# Sixteen-Residue Neighborhoods: A Nanobody on an M67 Metallopeptidase

The surface covered here is mixed in character. A helix offers two neighboring acids, a strand beside it carries another acid next to a cysteine, a small greasy patch lies close by, and lysines line a further stretch of strand. The target is an M67 family metallopeptidase from Algoriphagus, and the sequence shown may be one domain of it. The binder is a nanobody, which reaches the target through three loops: CDR1, CDR2 and CDR3. Every structure and every binding effect described here is computed, not measured.

Target sequence: MLCITSSVFHQLLDEVEMVPEESCGFLFGKTENGDTKICEIMPVSNVSPDNKEVRFLIDGKDFMRAEKLADDNNLNLTGIYHTHLINSAYPSETDRVSAFPNFSYLIIAIPNLKYSDMKFWKLNKSNQFEEEAFRILN

Starting nanobody: QVQLVESGGGLVQAGGSLRLSCAASGITFSLNILAWYRQDPGKQRALVARISIFGRSKYDDSVKGRFTISRDNAKNTVHLQMNSLKPEDTAVYYCNAMDPLLDEDYWGQGTQVTVSS

In silico complex, binder last:
Amino acid sequence: MLCITSSVFHQLLDEVEMVPEESCGFLFGKTENGDTKICEIMPVSNVSPDNKEVRFLIDGKDFMRAEKLADDNNLNLTGIYHTHLINSAYPSETDRVSAFPNFSYLIIAIPNLKYSDMKFWKLNKSNQFEEEAFRILN
Amino acid sequence: QVQLVESGGGLVQAGGSLRLSCAASGITFSLNILAWYRQDPGKQRALVARISIFGRSKYDDSVKGRFTISRDNAKNTVHLQMNSLKPEDTAVYYCNAMDPLLDEDYWGQGTQVTVSS
């Protein structure tokens, strides 16, 4: 079961609201008794060379830095988040093609630059996204 | 038993500086979100500054550019450097540690900061 604390949820909103391009970053957590709790985020620059209102790309150096931060702090690199500027937290075909099988993908919908919805996705064995259930803890 | 102990408060003239410190025992700060709150008489505690596990900081608008939160995980401490102090900064300041894995808060006893005009 994926869990996000209220503190991490509000940190995500602080980073993504009012940003008029797709923003992105990493999610870090720990797994205990089959439950994964997201406890930290790492916002990174969207380095897409194309229209950043509908595309994002994470620099490989930021990926390596995230792996080191996770190891140094005894956390797991659990996943990646990015925003959609439309009212949909559903992954695009571009999102699917770029996805890694081991990560949870958080998509945050911010229509009019304000949070409306978020969903977690993970690739199945057929390389298709399946929605992951999650809770926001108080 | 968890204990957070603030120090470094006191009386200072407007324009001056103070450095608040908070030391913990019974917990390790390294996996905690740390913060400083203030409380005015008759009001609820208000966030002044927060620092995440990886060191990302956030400030109340009234203190941006004047206050700096920092953490020292090796010494198990968090600090608030308060520069260009104003009389409206007068309050009791509280150290807070939040464990995002247990979703539990710990609080210090508070330290008085008084800024004279």
């Amino acid at each position: 079961m994926l869990c996000i604390t209220s503190s991490v949820f509000h940190q995500l909103l602080d980073e993504v609201e009012m940003v008029p391009e797709e923003s992105c970053g990493f999610l870090f957590g720990k797994t205990e008794n089959g439950d994964t709790k997201i406890c930290e985020i790492m916002p990174v620059s969207n380095v897409s060379p194309d229209n950043k209102e509908v595309r994002f790309l994470i620099d490989g150096k930021d990926f390596m830095r995230a792996e080191k931060l996770a190891d140094d702090n005894n956390l797991n690199l659990t996943g990646i988040y990015h925003t959609h500027l439309i009212n949909s937290a559903y992954p695009s075909e571009t999102d699917r093609v770029s996805a890694f099988p081991n990560f949870s993908y958080l998509i945050i919908a911010i229509p009019n630059l304000k949070y409306s919805d978020m969903k977690f996705w993970k690739l199945n064995k057929s390389n298709q996204f399946e929605e992951e259930a999650f809770r926001i803890l108080n | 038993q968890v204990q957070l102990v603030e120090s470094g408060g006191g009386l200072v003239q407007a324009g001056g500086s103070l450095r608040l410190s908070c030391a913990a025992s019974g917990i390790t700060f390294s996996l905690n979100i740390l913060a400083w709150y203030r409380q005015d008489p008759g009001k609820q505690r208000a966030l002044v500054a927060r620092i995440s596990i990886f060191g990302r900081s956030k400030y109340d608008d009234s203190v941006k550019g004047r206050f700096t939160i920092s953490r020292d995980n090796a010494k198990n401490t968090v600090h608030l450097q308060m520069n260009s102090l104003k009389p409206e900064d007068t309050a009791v300041y509280y150290c807070n540690a939040m464990d995002p894995l247990l979703d539990e808060d710990y609080w210090g006893q508070g330290t008085q900061v008084t800024v004279s005009s």

Residues are numbered sequentially along each chain. At the start, the nanobody's CDR2 does much of the work. R50 and K58 form salt bridges with the target's D14, R56 pairs with E15 and E40, and F54 lies in the greasy patch of F28, L69 and L75. In CDR3, P100 and L101 rest against C39. This starting design is the first incumbent, the design each candidate must beat.

## CDR3 beside the lysine strand

The first candidate carries D103L. In the incumbent, D103 of CDR3 only grazes the target's L137 and N138. Does D103L render the nanobody less effective at binding the target?

Yes, it is predicted to be less effective, so the incumbent stays. The model no longer places the complex with confidence, which leaves no new contacts to read. Leucine gives up a negative charge for a greasy side chain, and that loss of polarity may be the problem.

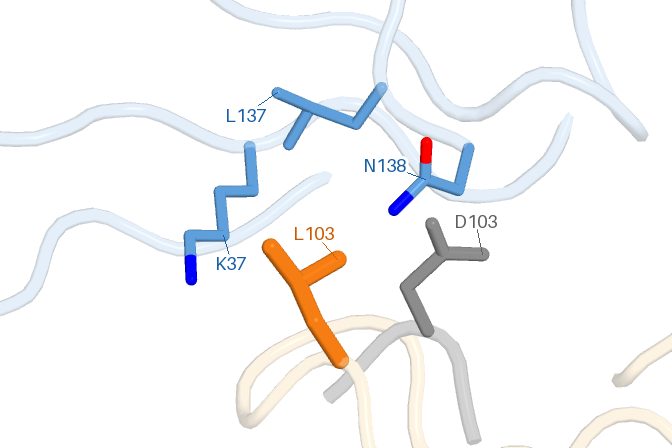
Close-up of D103L, with the old side chain gray, the new one orange, and the target's K37, L137 and N138 blue. In every panel, a dashed line is a polar contact in that particular model; the text follows the consensus of the predictions, so the two can differ.

The next candidate pairs P100N with D103E. P100 packs against the target's C39, while D103 has only its slight contact with L137 and N138. If both substitutions were made, would binding to the target suffer?

No, it is predicted to hold steady, and the incumbent is kept. N100 now packs against T5 and hydrogen-bonds to it, and E103 forms a salt bridge with K37. The new polar contacts probably make up for the lost packing on C39.

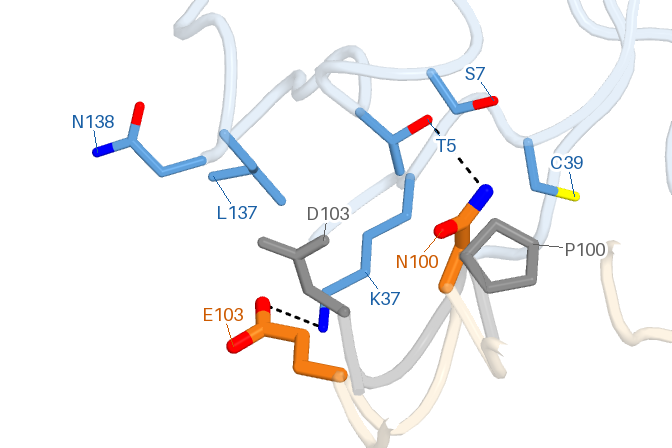
Close-up of P100N and D103E, with the target's T5, S7, K37, C39, L137 and N138.

Now L101Y joins the same pair, giving P100N, L101Y and D103E. L101 packs on the target's K30 and C39, and its backbone hydrogen-bonds to K37. Is this variant predicted to strengthen or weaken binding to the target?

It is predicted to weaken it, by a large margin, and the incumbent stays. Confidence in the modelled complex is lost. Since the previous candidate differs only in lacking L101Y, the tyrosine is what tips the balance in this setting, perhaps because its larger ring does not fit where leucine did.

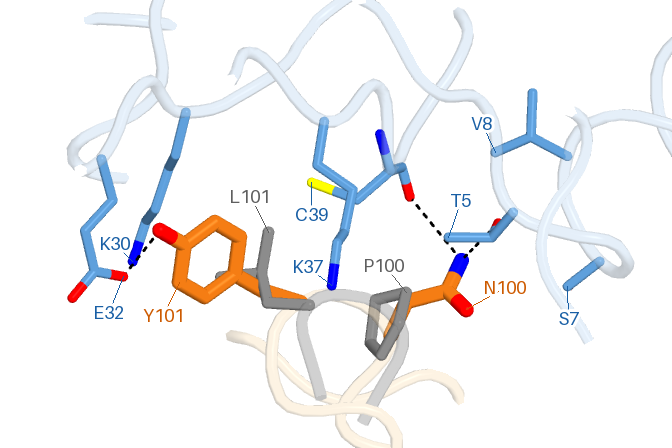
Close-up of L101Y and P100N, with the target's T5, S7, V8, K30, E32, K37 and C39.

## CDR2 between the acids and the greasy patch

K58 of CDR2 packs on the target's D14 and forms a salt bridge with it. Does K58R render the nanobody less effective at binding the target?

Yes, the prediction is for less effective binding, and the incumbent stays. No reliable arrangement emerges from the model. Arginine keeps the positive charge, so charge alone seems not to be enough here; its bulkier end may fit less well.

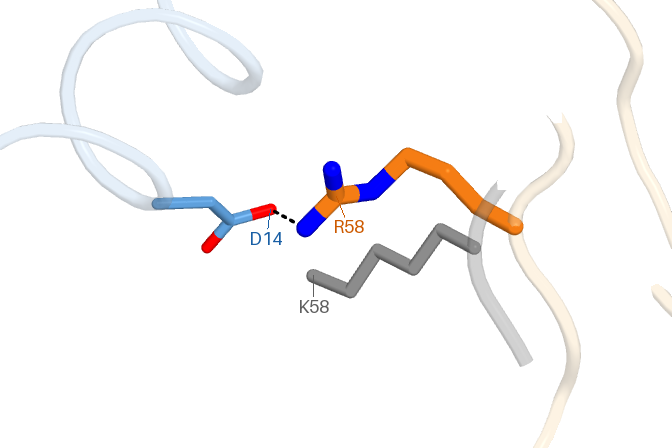
Close-up of K58R, with the target's D14.

The next candidate combines F54L, L101Y and D103E. F54 of CDR2 packs on the target's F28, E40, L69, N73 and L75, and its backbone hydrogen-bonds to E40. L101 holds K30, K37 and C39, and D103 has its slight contact with L137 and N138. If these substitutions were made, would binding suffer?

Yes, binding is predicted to suffer badly, and the incumbent remains. The model cannot settle on a way for the two proteins to dock. Leucine is greasy but lacks phenylalanine's aromatic ring, which may matter in that patch, though L101Y is also present and the blame cannot be divided.

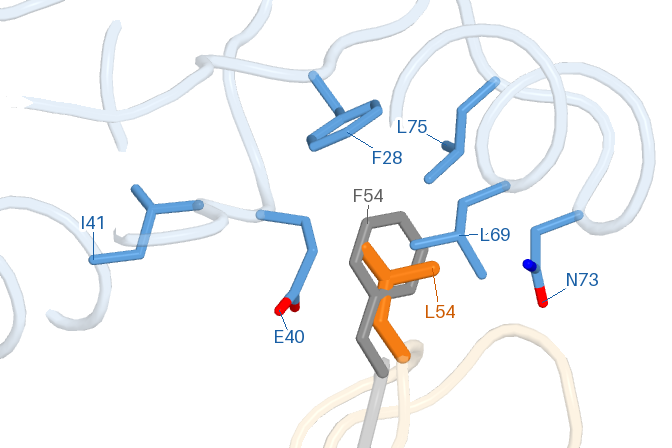
Close-up of F54L, with the target's F28, E40, I41, L69, N73 and L75.

R56 of CDR2 is the busiest residue in the incumbent. Its contacts include salt bridges with the target's E15 and E40, hydrogen bonds to Q11 and to the backbone of I41, and packing on I41 and P43. Is the R56V variant predicted to strengthen or weaken binding to the target?

It is predicted to weaken it greatly, and the incumbent stays. The modelled interface becomes uncertain. Valine is uncharged, so it cannot replace the salt bridges to the two acids, which is the likely reason.

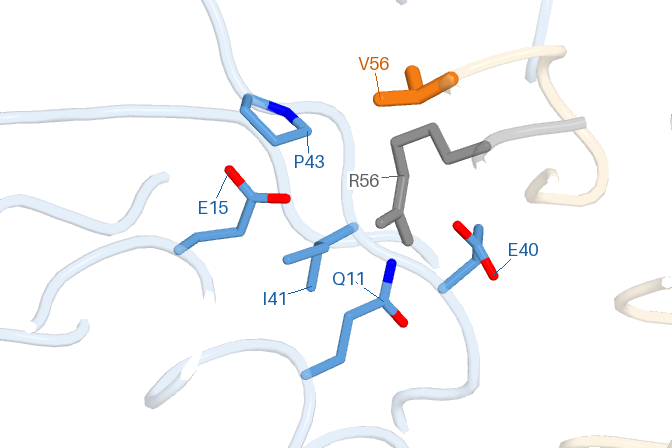
Close-up of R56V, with the target's Q11, E15, E40, I41 and P43.

The same R56V can be paired with D103E, which alters the residue near L137 and N138. Does this pair render the nanobody less effective at binding the target?

Yes, far less effective by prediction, so the incumbent is unchanged. Again there is no trustworthy complex to inspect. R56V alone already fares this poorly, and the extra glutamate does not visibly rescue it.

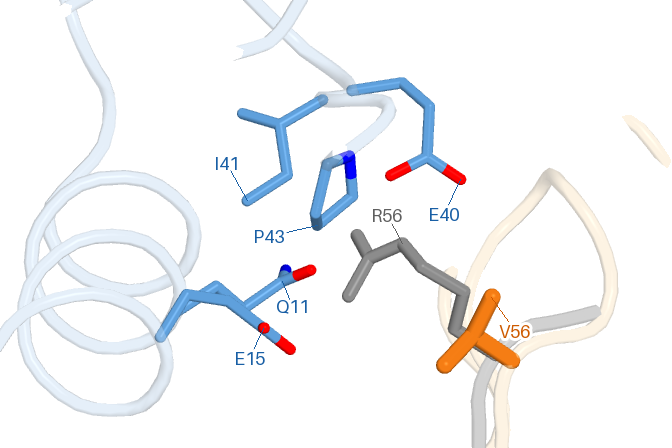
Close-up of R56V laid onto the earlier design's pose, with the target's Q11, E15, E40, I41 and P43.

Another candidate joins F54A to M98W. F54 fills the greasy patch as before, while M98 of CDR3 has no steady contact with the target. If both substitutions were made, would binding to the target suffer?

Yes, a large loss is predicted, and the incumbent stays. The docking is no longer resolved. Alanine is far too small to cover what phenylalanine covers, a plausible cause, but the bulky W98 may contribute as well.

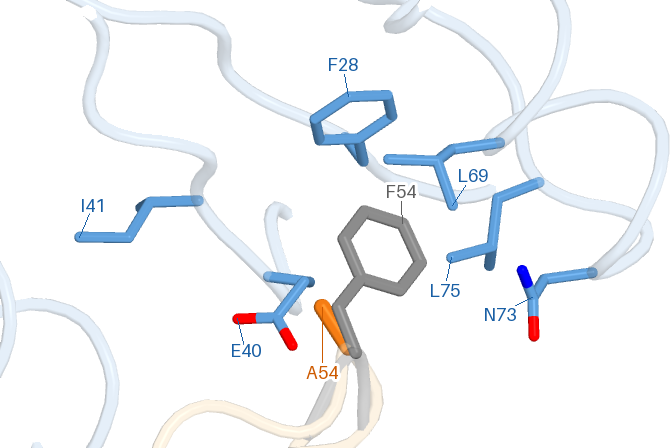
Close-up of F54A laid onto the earlier design's pose, with the target's F28, E40, I41, L69, N73 and L75.

Next come K58G and L101W together. K58 has its salt bridge with the target's D14, and L101 its packing on K30 and C39 and its backbone bond to K37. Is this variant predicted to strengthen or weaken binding?

It is predicted to weaken it severely, and the incumbent is retained. The modelled pose falls apart. Glycine has neither charge nor side chain to offer D14, and tryptophan is much larger than leucine; either could be responsible.

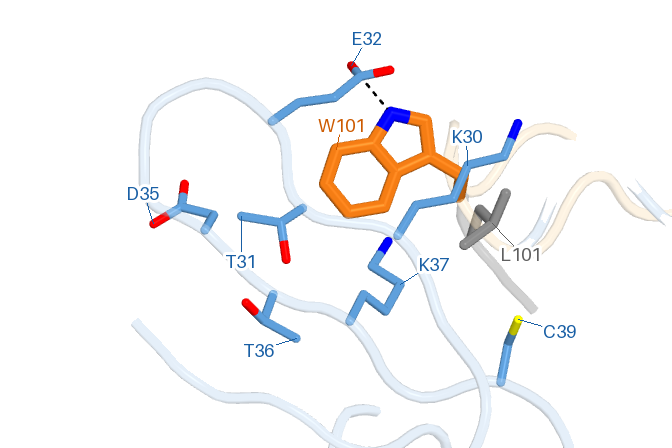
Close-up of L101W, with the target's K30, T31, E32, D35, T36, K37 and C39.

## All three loops around E40

This candidate changes one residue in each loop: I33H, R56V and P100N. I33 of CDR1 has only slight contact with the target's S7 and Q11. R56 holds E15 and E40, among others, and P100 packs on C39. Does this trio render the nanobody less effective at binding the target?

No, more effective, the prediction says, and this candidate becomes the incumbent. The whole pose shifts. H33 packs on E40 and hydrogen-bonds to it, while V56 has no steady contact. N100 hydrogen-bonds through its side chain to S7, Q11, E40 and the backbone of C39, and through its own backbone to T5 and S7. K58 now pairs with E15, M98 packs on S7, and L101 on K37. In exchange, L31 leaves L75, S52 loses its hydrogen bond to E40, and I53 leaves C39. The polar network around N100 probably helps to offset the loss of R56, but the three substitutions cannot be credited separately.

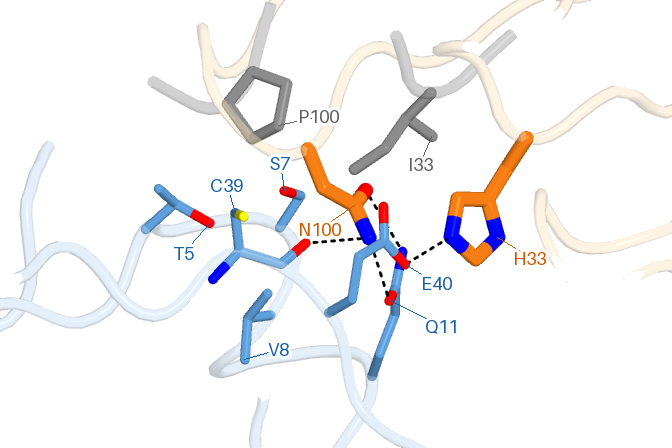
Close-up of P100N and I33H, with the target's T5, S7, V8, Q11, C39 and E40.

## CDR3 against T5, S6 and S7

In the new incumbent, D103 is no longer a bystander. It packs on the target's T5 and S6, and its side chain hydrogen-bonds to S7 and to the backbone of S6 and S7. If D103E were made, would binding to the target suffer?

Yes, binding is predicted to suffer heavily, and the incumbent stays. Confidence in the complex disappears. Glutamate has the same charge but is longer, so the likely trouble is size in a closely engaged spot.

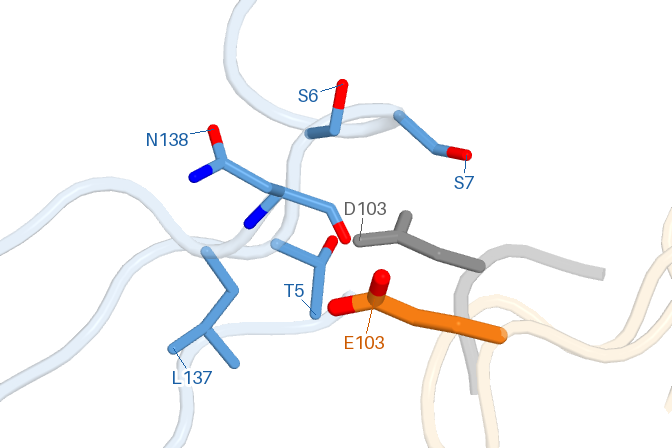
Close-up of D103E, with the target's T5, S6, S7, L137 and N138.

## CDR1 over Q11 and E40

H33, brought in with the current incumbent, packs on the target's E40 and hydrogen-bonds to it. Is the H33T variant predicted to strengthen or weaken binding to the target?

It is predicted to strengthen it by a large margin, and H33T is carried forward. T33 itself only brushes Q11 and E40. Elsewhere, R50 gains a salt bridge with D14, and K58 packs on D14 and hydrogen-bonds to its backbone, while K58's salt bridge with E15 and N100's packing on E40 are lost. The smaller threonine may leave room for CDR2 to engage D14 more fully.

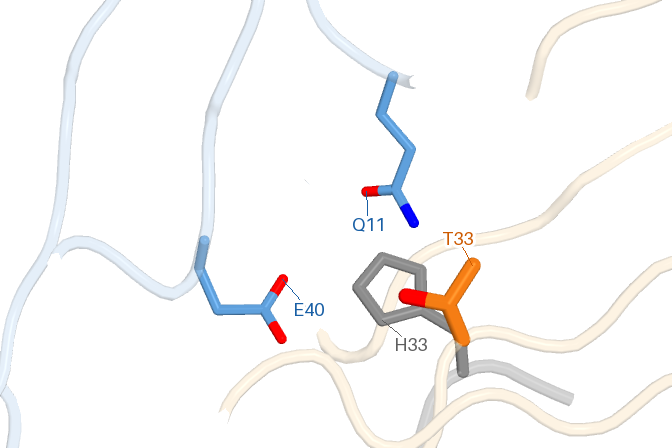
Close-up of H33T, with the target's Q11 and E40.

## CDR2 and CDR3 at opposite ends of the site

The next candidate changes R50H, F54L and D103Q. R50 packs on the target's Q11 and D14 and forms salt bridges with D14 and E15. F54 packs on F28, E40, M42, L69, N73 and L75. D103 keeps its hydrogen bonds around S6 and S7. Does this trio render the nanobody less effective at binding the target?

Yes, much less effective by prediction, and the incumbent stays. The model offers no dependable pose. Glutamine lacks aspartate's charge, and histidine is a weaker partner for acids than arginine, but the three effects cannot be separated.

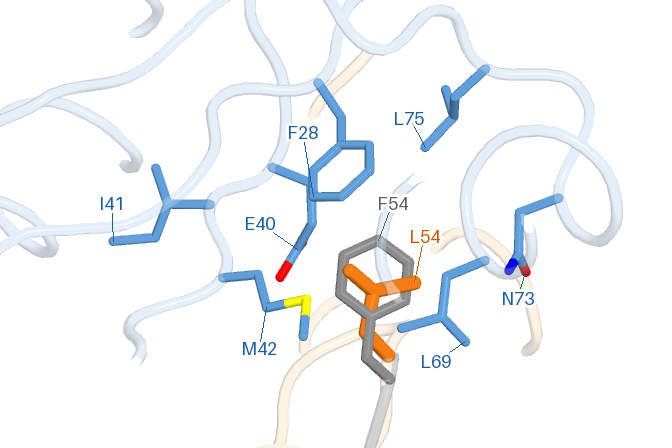
Close-up of F54L, with the target's F28, E40, I41, M42, L69, N73 and L75.

The same three positions can be stripped further, with R50T, F54G and D103G. The contacts at stake are the same: the acids D14 and E15, the greasy patch, and the S6 and S7 segment. If these substitutions were made, would binding suffer?

Yes, a large loss is predicted, and the incumbent is kept. No credible complex survives in the model. Charge and bulk vanish at once, a likely cause, though again no single substitution can be blamed.

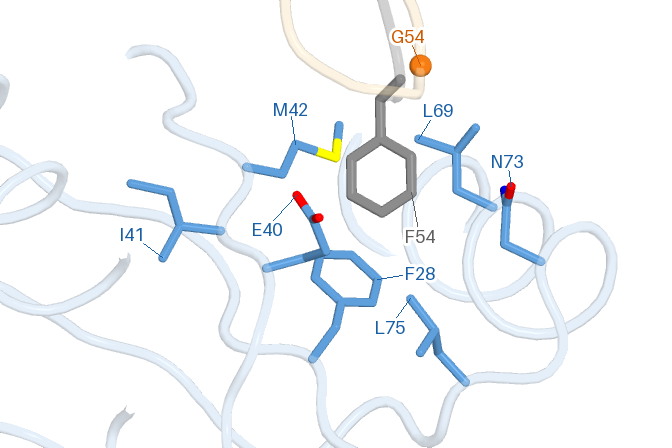
Close-up of F54G laid onto the earlier design's pose, with the target's F28, E40, I41, M42, L69, N73 and L75.

## The CDR1 loop

T33 has only slight contact with the target's Q11 and E40. Is the T33S variant predicted to strengthen or weaken binding to the target?

It is predicted to weaken it, and threonine stays in the incumbent. S33 still grazes Q11 but no longer E40, while N100 gains packing on E40. Serine is slightly smaller than threonine, which may matter, but the contacts do not really explain the loss.

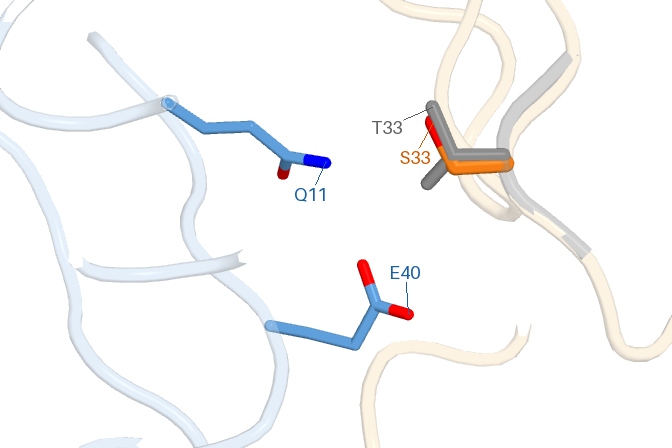
Close-up of T33S, with the target's Q11 and E40.

The last candidate pairs L31S with N32K, also in CDR1. Neither L31 nor N32 has a steady contact with the target in the incumbent. Does this pair render the nanobody less effective at binding the target?

No, more effective, according to the prediction, and both substitutions are adopted. S31 and K32 make no steady contact either, so the contacts do not explain the gain. K32 adds a positive charge to a binder facing several acids, which may help from a distance, but this remains a guess.

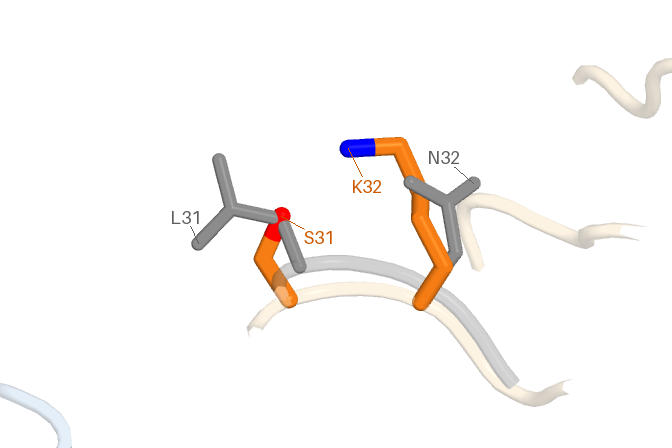
Close-up of L31S and N32K, with no target residue close enough to be drawn.

## The complete interface

The overall best is this last candidate, which differs from the start by L31S, N32K, I33T, R56V and P100N. Its binding is predicted to be far stronger than the starting design's, and its modelled interface is confident.

Final nanobody: QVQLVESGGGLVQAGGSLRLSCAASGITFSSKTLAWYRQDPGKQRALVARISIFGVSKYDDSVKGRFTISRDNAKNTVHLQMNSLKPEDTAVYYCNAMDNLLDEDYWGQGTQVTVSS

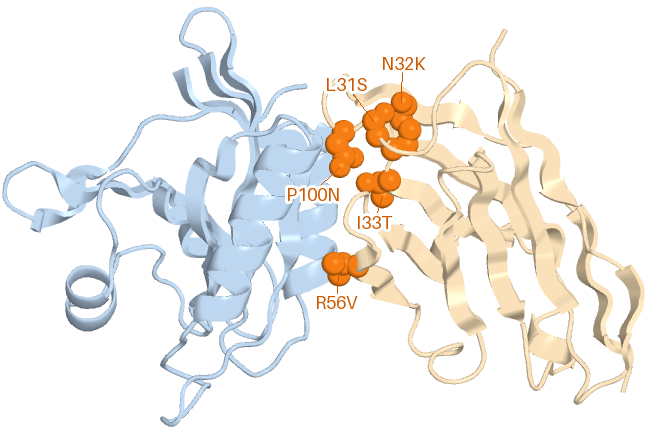
The whole final complex, with the target pale blue, the binder pale orange, and the side chains that differ from the start as orange spheres.

## What this target wants from a binder

The predictions favor positive charge facing the helix acids D14 and E15. R50 and K58 supply it in the final design. K58R is predicted to be worse, so lysine is the safer choice at 58; R50 was replaced only alongside other residues, so its own weight is unproven.

They favor an aromatic side chain at 54, over F28, E40, M42 and L69. Leucine, alanine and glycine all appear in candidates that do far worse, though never alone. At 101, a medium-sized greasy residue suits K30, K37 and C39. Tyrosine is costly when added to P100N and D103E, and tryptophan appears only in a poor pair.

In CDR3, asparagine at 100 suits the polar surroundings of T5, S7, Q11 and E40, but its value depends on its partners. Aspartate at 103 suits S6 and S7 in the final pose, where even glutamate is predicted to be far worse. In CDR1, threonine at 33 is favored over both histidine and serine.

Position 56 carries the broadest warning. Losing arginine is very costly in the original pose, yet valine is present in the best design, where the pose has shifted. A residue's worth depends on the pose around it, so what to avoid is swapping an anchor without checking whether the rest of the interface can take up its work.